User: The target is nitrogen regulatory protein P-II: MKKIEAIIKPFKLDEVKQALLAFDVMGLTVTEAKGFGPKNARTEFYRGVGYDLDFIPAVKIEVTLDDGASGAVVEAIRQAATTGGAGDGKIFVSSVEKVVRIRTGETGRDAI

The starting nanobody, numbered sequentially along its chain, is: EVQLVESGGGLVQAGGSLRLSCVASGIDPIGFSGAWYRQPPGNERDWVATIESKKAVDADSVKGRFTVSRDNAKNTLYLQMNSLEPEDTATYYCWDQTRSIWGQGTLVTVSS

Predicted starting complex, target first:
Amino acid sequence: MKKIEAIIKPFKLDEVKQALLAFDVMGLTVTEAKGFGPKNARTEFYRGVGYDLDFIPAVKIEVTLDDGASGAVVEAIRQAATTGGAGDGKIFVSSVEKVVRIRTGETGRDAI
Amino acid sequence: EVQLVESGGGLVQAGGSLRLSCVASGIDPIGFSGAWYRQPPGNERDWVATIESKKAVDADSVKGRFTVSRDNAKNTLYLQMNSLEPEDTATYYCWDQTRSIWGQGTLVTVSS
């Protein structure tokens, strides 16, 4: 099992959701987040005053899939979420040792 | 019991071509949706290409040098690999989407 965590720009959420509907994804979790990084943290000067160095809004999407399904899904998310600019985000792929459905106690593929 | 058997691997010189086959045995033909992955020596298994319904997508690392296809009558998934480079050296695995199973792998060695 693989878990995909995609940190994306908030306005890309609908596009990524639409791209994922083409796959057999039973569900996804969306979390509001704020990101901070060197290129996004150093904003522009205006009349000699540095602008905000605060966190930038982001959205985290989580989905769990079979190992072999993850490659095409990662590419679909990347293409839907990209603008080509700074702050487009990252996609993390991790191995999931165990998934348990809370309602039934089913594990593995049957839990998703 | 259903099994996937990859074949077609071997030693090839850089610039050469190989065609890998993945045969699904033990069931009636149902249409093959699946993926090819590769595992370079000492590395993780990486996505190469996926075919799903009538759509095929591939990873940037192979940039259209590889073409995934299928023959549903034979329950066979193919990977045509052209313009091979030493960096393509890996064990190649097929994955069947319907059954979520992996083949045993076929070794491809690309010499310079």

Advisor: All structures and binding effects here are computed predictions rather than experimental measurements.

User: Briefly, what do A35->G, T50->K and Q97->R in the nanobody do to binding?

Advisor: They severely impair predicted binding. Originally, binder T50 in CDR2 rests against target A72, while A35 in CDR1 and Q97 in CDR3 graze target G68 and R109, respectively. The mutant cannot be placed reliably on the target. A long, charged lysine may fit poorly against a small alanine, but any of the replacements could be responsible. The starting design remains the current lead.

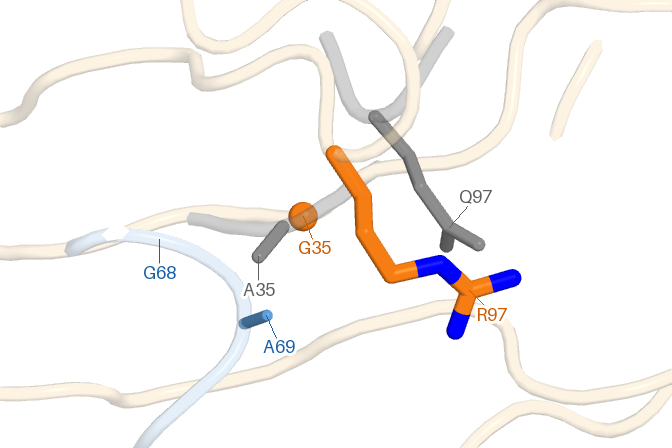
Q97->R and A35->G are overlaid on the earlier pose near target G68 and A69, with old side chains gray, new ones orange and target residues blue. Dashes in these pictures mark polar contacts in a single prediction; some don't hold up in repeat predictions, and the text doesn't count them.

User: Is T98->R deleterious to binding?

Advisor: No, it is predicted to be advantageous. In CDR3, the backbone of T98 hydrogen-bonds to target R109, whereas the new arginine only brushes that residue, so the contacts do not explain the gain. This mutant becomes the current lead.

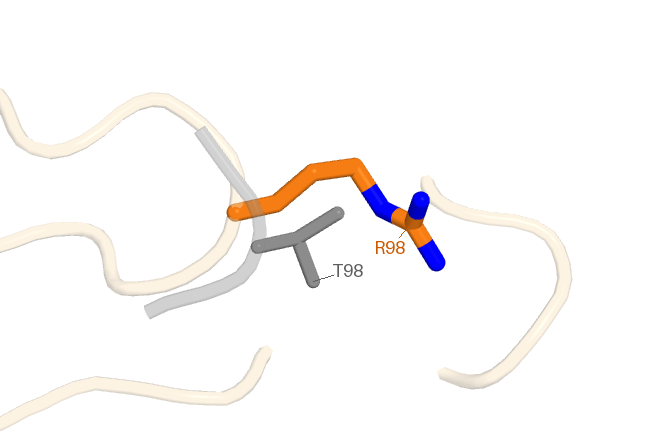
T98->R is shown, with no target residue near enough to draw.

User: What does T50->N do to affinity?

Advisor: It sharply reduces predicted affinity. Binder T50 sits against target A72, and with asparagine no dependable binding arrangement emerges. The two side chains are similar in size, which suggests that threonine's methyl group and branched shape suit this nonpolar spot better than an amide does. T50 stays.

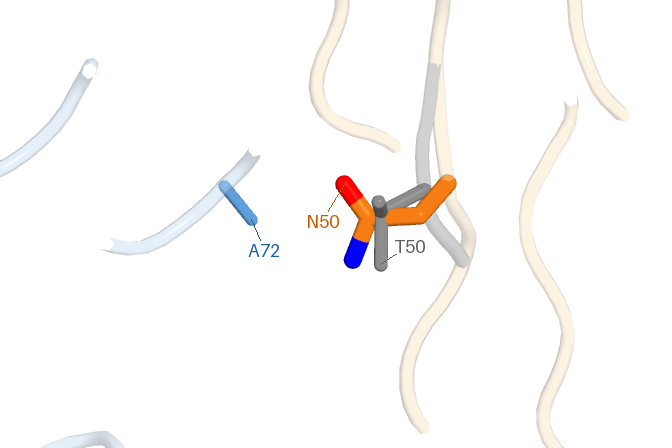
T50->N is overlaid on the earlier pose beside target A72.

User: If a mutant with D58->Y and R98->A were built, would it beat the current lead?

Advisor: Probably not; they are predicted to be about even. CDR2 position 58 only skims target E75 as either aspartate or tyrosine. Alanine at binder position 98 gives up the light touch on target R109, while binder S100 gains contact with target D66. Either both replacements matter little or their effects cancel. Neither is kept.

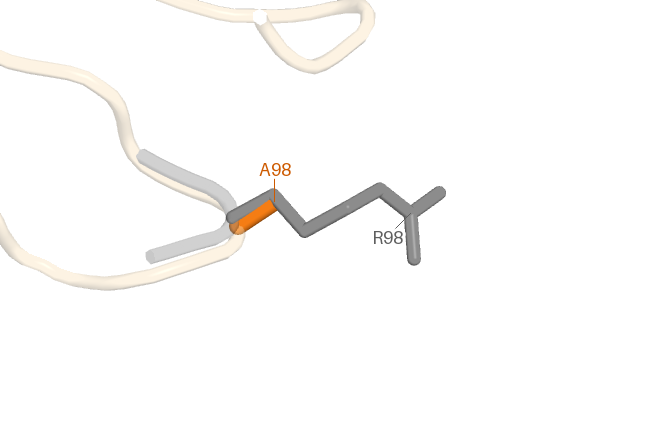
R98->A is shown, with no target residue within drawing range.

User: How do D58->H, R98->E and S100->Q affect recognition of the target?

Advisor: Predicted recognition suffers badly. In the current lead, CDR3 residue S100 lies against target R109, and binder D58 and R98 make only glancing contacts. The mutant has no convincing docked position. Glutamine may crowd the serine's site, or glutamate may be unwelcome near the target's acidic D66 and D67, but these effects cannot be separated. All three are dropped.

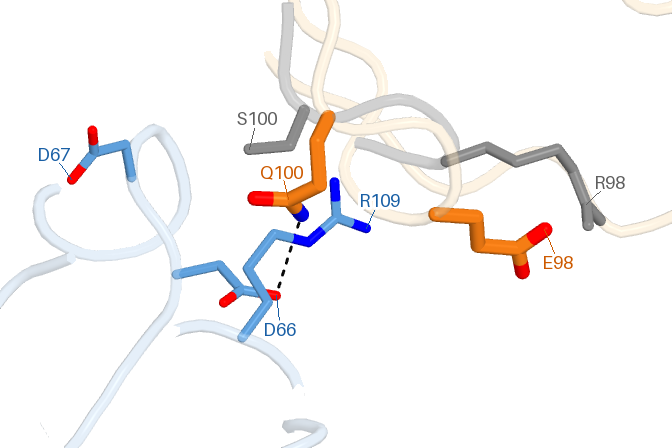
S100->Q and R98->E are shown with target D66, D67 and R109.

User: In short, T50->M and binding?

Advisor: It greatly impairs modelled binding. The threonine's fit against target A72 gives way to a complex too uncertain to interpret. Methionine is nonpolar but longer, so, taken with the asparagine result, this suggests that the site needs a compact shape as well as some nonpolar surface. T50 stays.

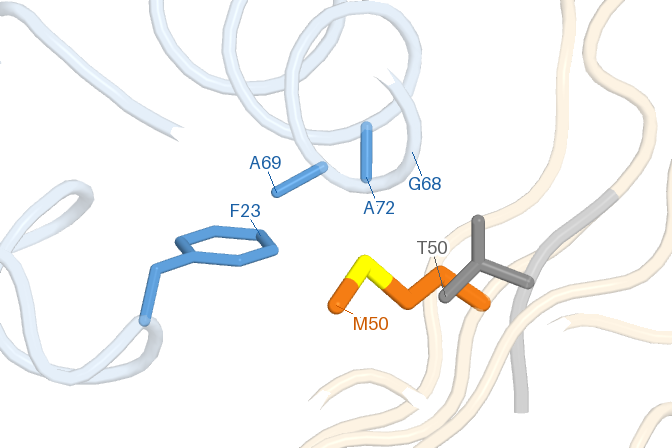
T50->M is shown with target F23, G68, A69 and A72.

User: Does R99->Q harm binding?

Advisor: No, it is predicted to be neutral. This CDR3 position just reaches target R109 with either side chain, so its positive charge seems to matter little. The current lead keeps R99.

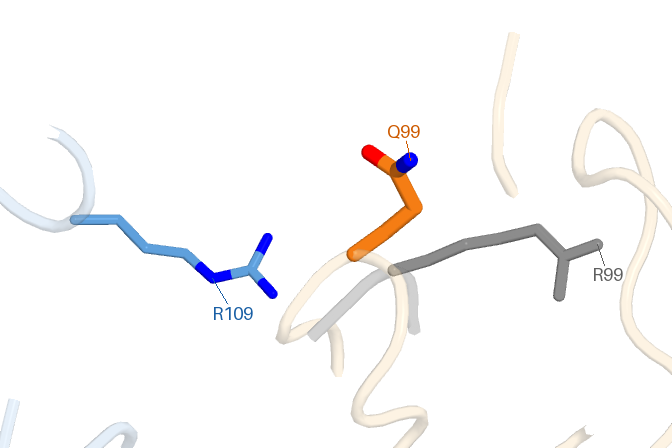
R99->Q is shown beside target R109.

User: What happens to affinity with Q97->W?

Advisor: Computed affinity falls steeply. Binder Q97 has only a faint contact with target R109, yet tryptophan leaves the nanobody without a reliable placement. A plausible reading is that a broad, rigid ring does not fit here: light contact need not mean spare room. The replacement is discarded.

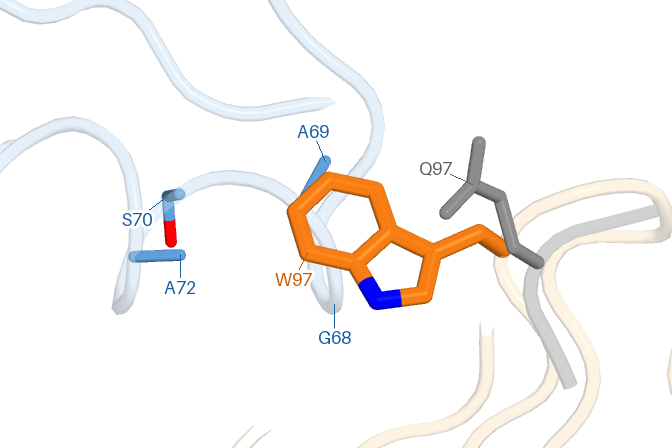
Q97->W is overlaid on the earlier pose near target G68, A69, S70 and A72.

User: Would a mutant carrying I30->E, F32->S and V57->L outdo the current lead?

Advisor: Most likely, yes; it is predicted to bind better. In CDR2, V57 hardly reaches target A72, whereas leucine settles against both A72 and F23. Its extra reach plausibly covers more of this hydrophobic patch. CDR1 positions 30 and 32 have no lasting target contact before or after, though they could contribute indirectly. All three are carried forward.

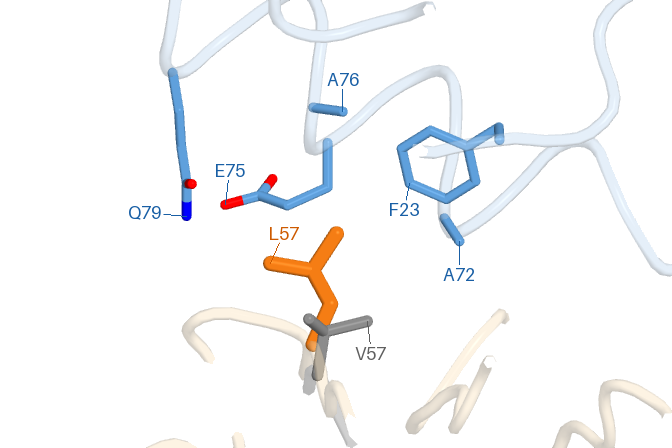
V57->L is shown with target F23, A72, E75, A76 and Q79.

User: What is the effect of G34->V and Q97->K on recognition?

Advisor: Predicted recognition improves. Binder Q97 only brushes target D24 and R109. Lysine forms a salt bridge with D24, hydrogen-bonds to the backbone of target F23, and uses its own backbone to bond to R109. Its slender chain and charged tip seem well suited to this acidic spot, although binder E52 now also lies near the like-charged D24. CDR1 position 34 makes no persistent contact either way, so lysine is the likelier contributor, but its effect is not isolated. Both join the current lead.

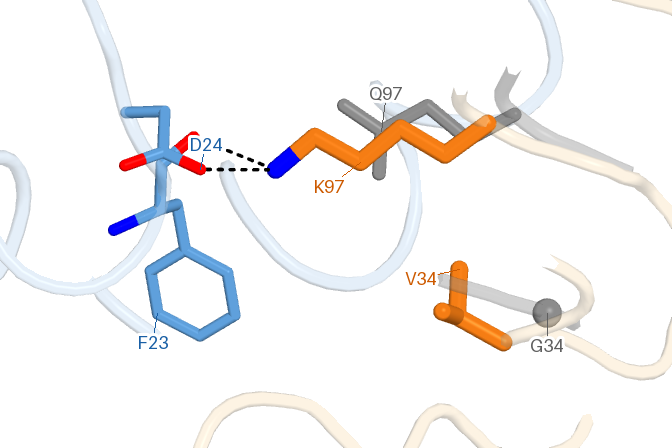
Q97->K and G34->V are shown with target F23 and D24.

User: Briefly, A35->P with L57->Y?

Advisor: The pair severely impairs predicted binding. Binder L57 nestles against target F23, A72 and A76, and binder A35 grazes target G68; the mutant yields no trustworthy complex. Tyrosine may be too large for the leucine's patch, or proline may distort the strand around position 35. Neither is kept.

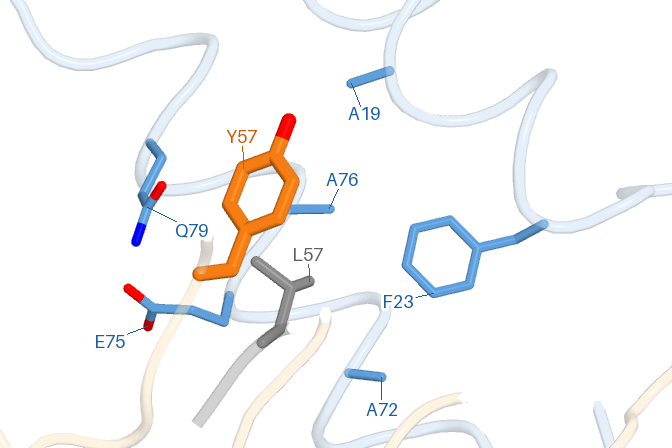
L57->Y is shown with target residues including F23, A72 and A76.

User: Is the combination of W95->R, R98->E and S100->K deleterious?

Advisor: Yes, it is predicted to be highly deleterious. In the current lead's CDR3, W95 lies across target D66, G68 and A69, and the R98 backbone now hydrogen-bonds to target R109. Binder S100 bonds to D66 and leans on R109. No clear binding mode remains in the mutant. Losing a flat ring over small residues, or a short hydrogen-bonding side chain, could each be costly, but the blame cannot be assigned. The current lead stands.

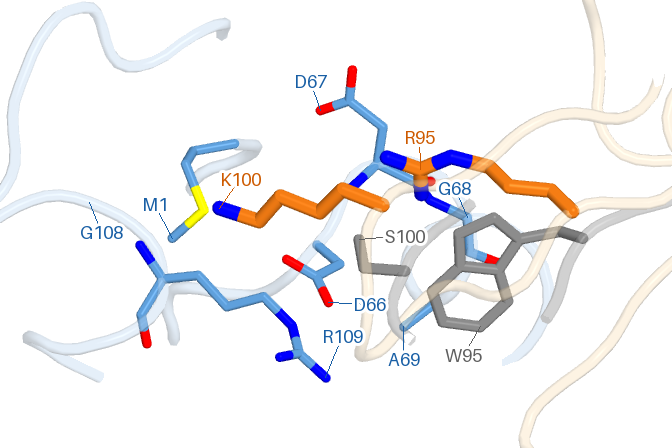
W95->R and S100->K are overlaid on the earlier pose near target residues including D66, G68, A69 and R109.

User: What do E52->T, L57->I and W95->H do to affinity?

Advisor: They greatly reduce expected affinity. Beforehand, binder E52 in CDR2 and L57 both touch target F23, and binder W95 covers the surface around target G68. The mutant's placement is too uncertain to give new contacts. Histidine offers a smaller ring and isoleucine branches closer to the backbone, so poorer packing is possible, though no single cause is established. None is kept.

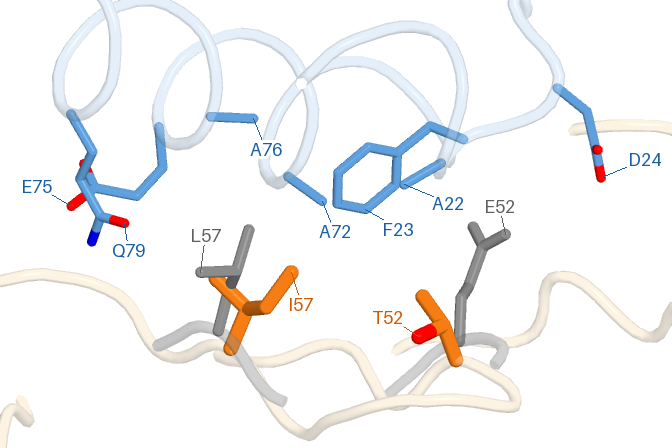
L57->I and E52->T are overlaid on the earlier pose near target residues including F23, D24 and A72.

User: Assuming S33->M and K54->G were built together, would that mutant beat the current lead?

Advisor: Most likely, yes, according to the prediction. Neither position 33 in CDR1 nor 54 in CDR2 holds a stable target contact before or after, so the contacts offer no explanation. An effect on loop shape is conceivable. Both replacements are carried forward.

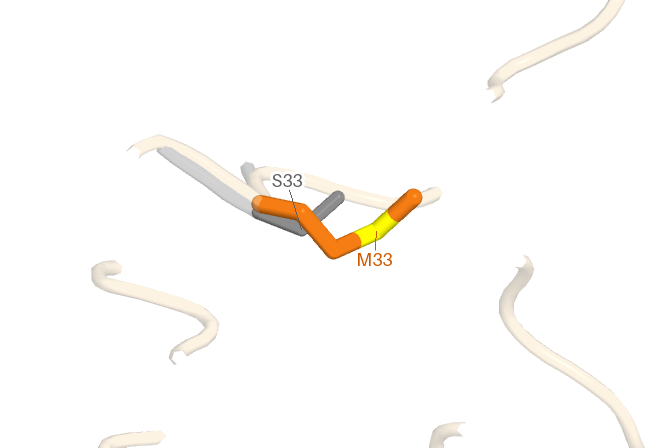
S33->M is shown, with no target residue close enough to include.

User: How does E52->K change recognition?

Advisor: Predicted recognition suffers. Binder E52 rests on target F23, near the negative charge of target D24. Lysine keeps the F23 contact and makes a salt bridge with D24, which looks favorable and leaves the loss unexplained. One possibility is that it competes with binder K97, which already pairs with D24. E52 stays.

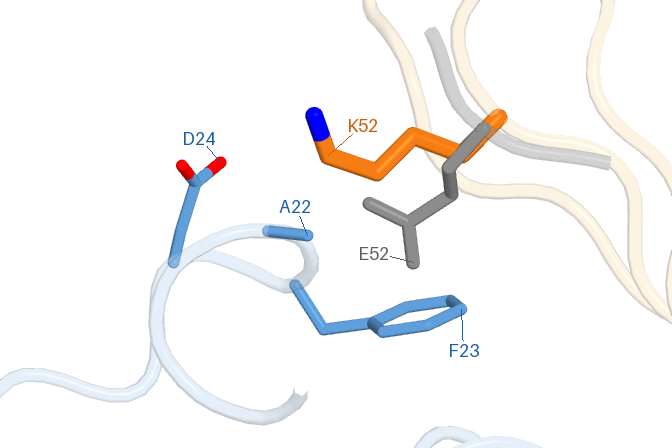
E52->K is shown with target A22, F23 and D24.

User: In brief, what do K55->R, K97->N and R99->A do to binding?

Advisor: They strongly impair computed binding. Asparagine loses the bonds that binder K97 makes to target F23, D24 and R109, and A99 loses a faint R109 contact. Binder E52 and L57 also come away from F23. In exchange, R55 in CDR2 newly skims target A19, A22 and F23, binder M33 meets target F23 and A69, and binder W95 hydrogen-bonds to target D66. These gains apparently do not compensate. Losing K97 is the likeliest cause, though it is not isolated, and none of the replacements is kept.

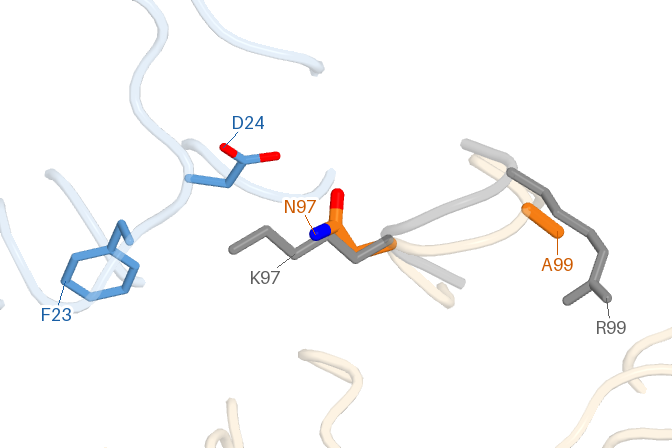
K97->N and R99->A are shown with target F23 and D24.

User: Which design is best overall?

Advisor: It is the one carrying I30->E, F32->S, S33->M, G34->V, K54->G, V57->L, Q97->K and T98->R. It is predicted to bind far better than the start, with a confidently modelled interface.

Its sequence is: EVQLVESGGGLVQAGGSLRLSCVASGIDPEGSMVAWYRQPPGNERDWVATIESGKALDADSVKGRFTVSRDNAKNTLYLQMNSLEPEDTATYYCWDKRRSIWGQGTLVTVSS

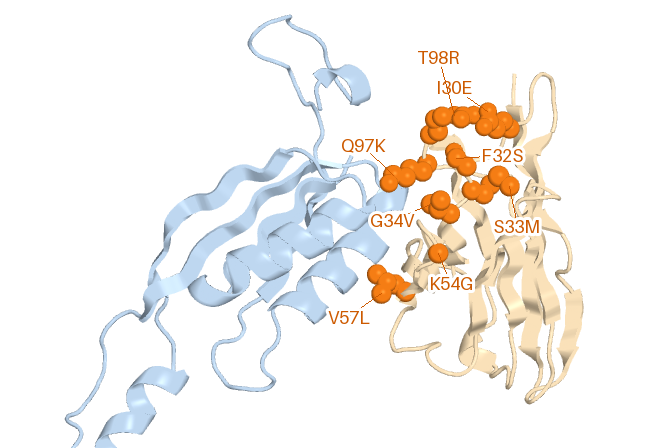
The final complex is shown with the target pale blue, the binder pale orange and the side chains that differ from the start as orange spheres.

User: What does this target want from a binder?

Advisor: The predictions favor aromatic side chains over the target's helical stretch of small residues, G68, A69, G71 and A72. Binder W95 and framework residues Y37, W47 and W102 cover it, with Y37 hydrogen-bonding to the target backbone. Nearby, binder D60 forms a salt bridge with target R78. Those framework positions are never varied, so their importance is inferred from contacts alone.

Around that core, the predictions favor a compact threonine at binder position 50 against target A72, and leucine at 57 against target F23, A72 and A76. They also favor lysine at 97 to reach target D24 and the F23 backbone, and a small hydrogen-bonding serine at 100 beside target D66, while the CDR3 backbone holds target R109.

They disfavor asparagine or methionine at binder position 50, tryptophan at 97, and lysine at 52 despite its salt bridge. Replacing W95, enlarging S100, putting tyrosine at 57 or giving up K97 also looks risky, though that evidence comes only from combined replacements.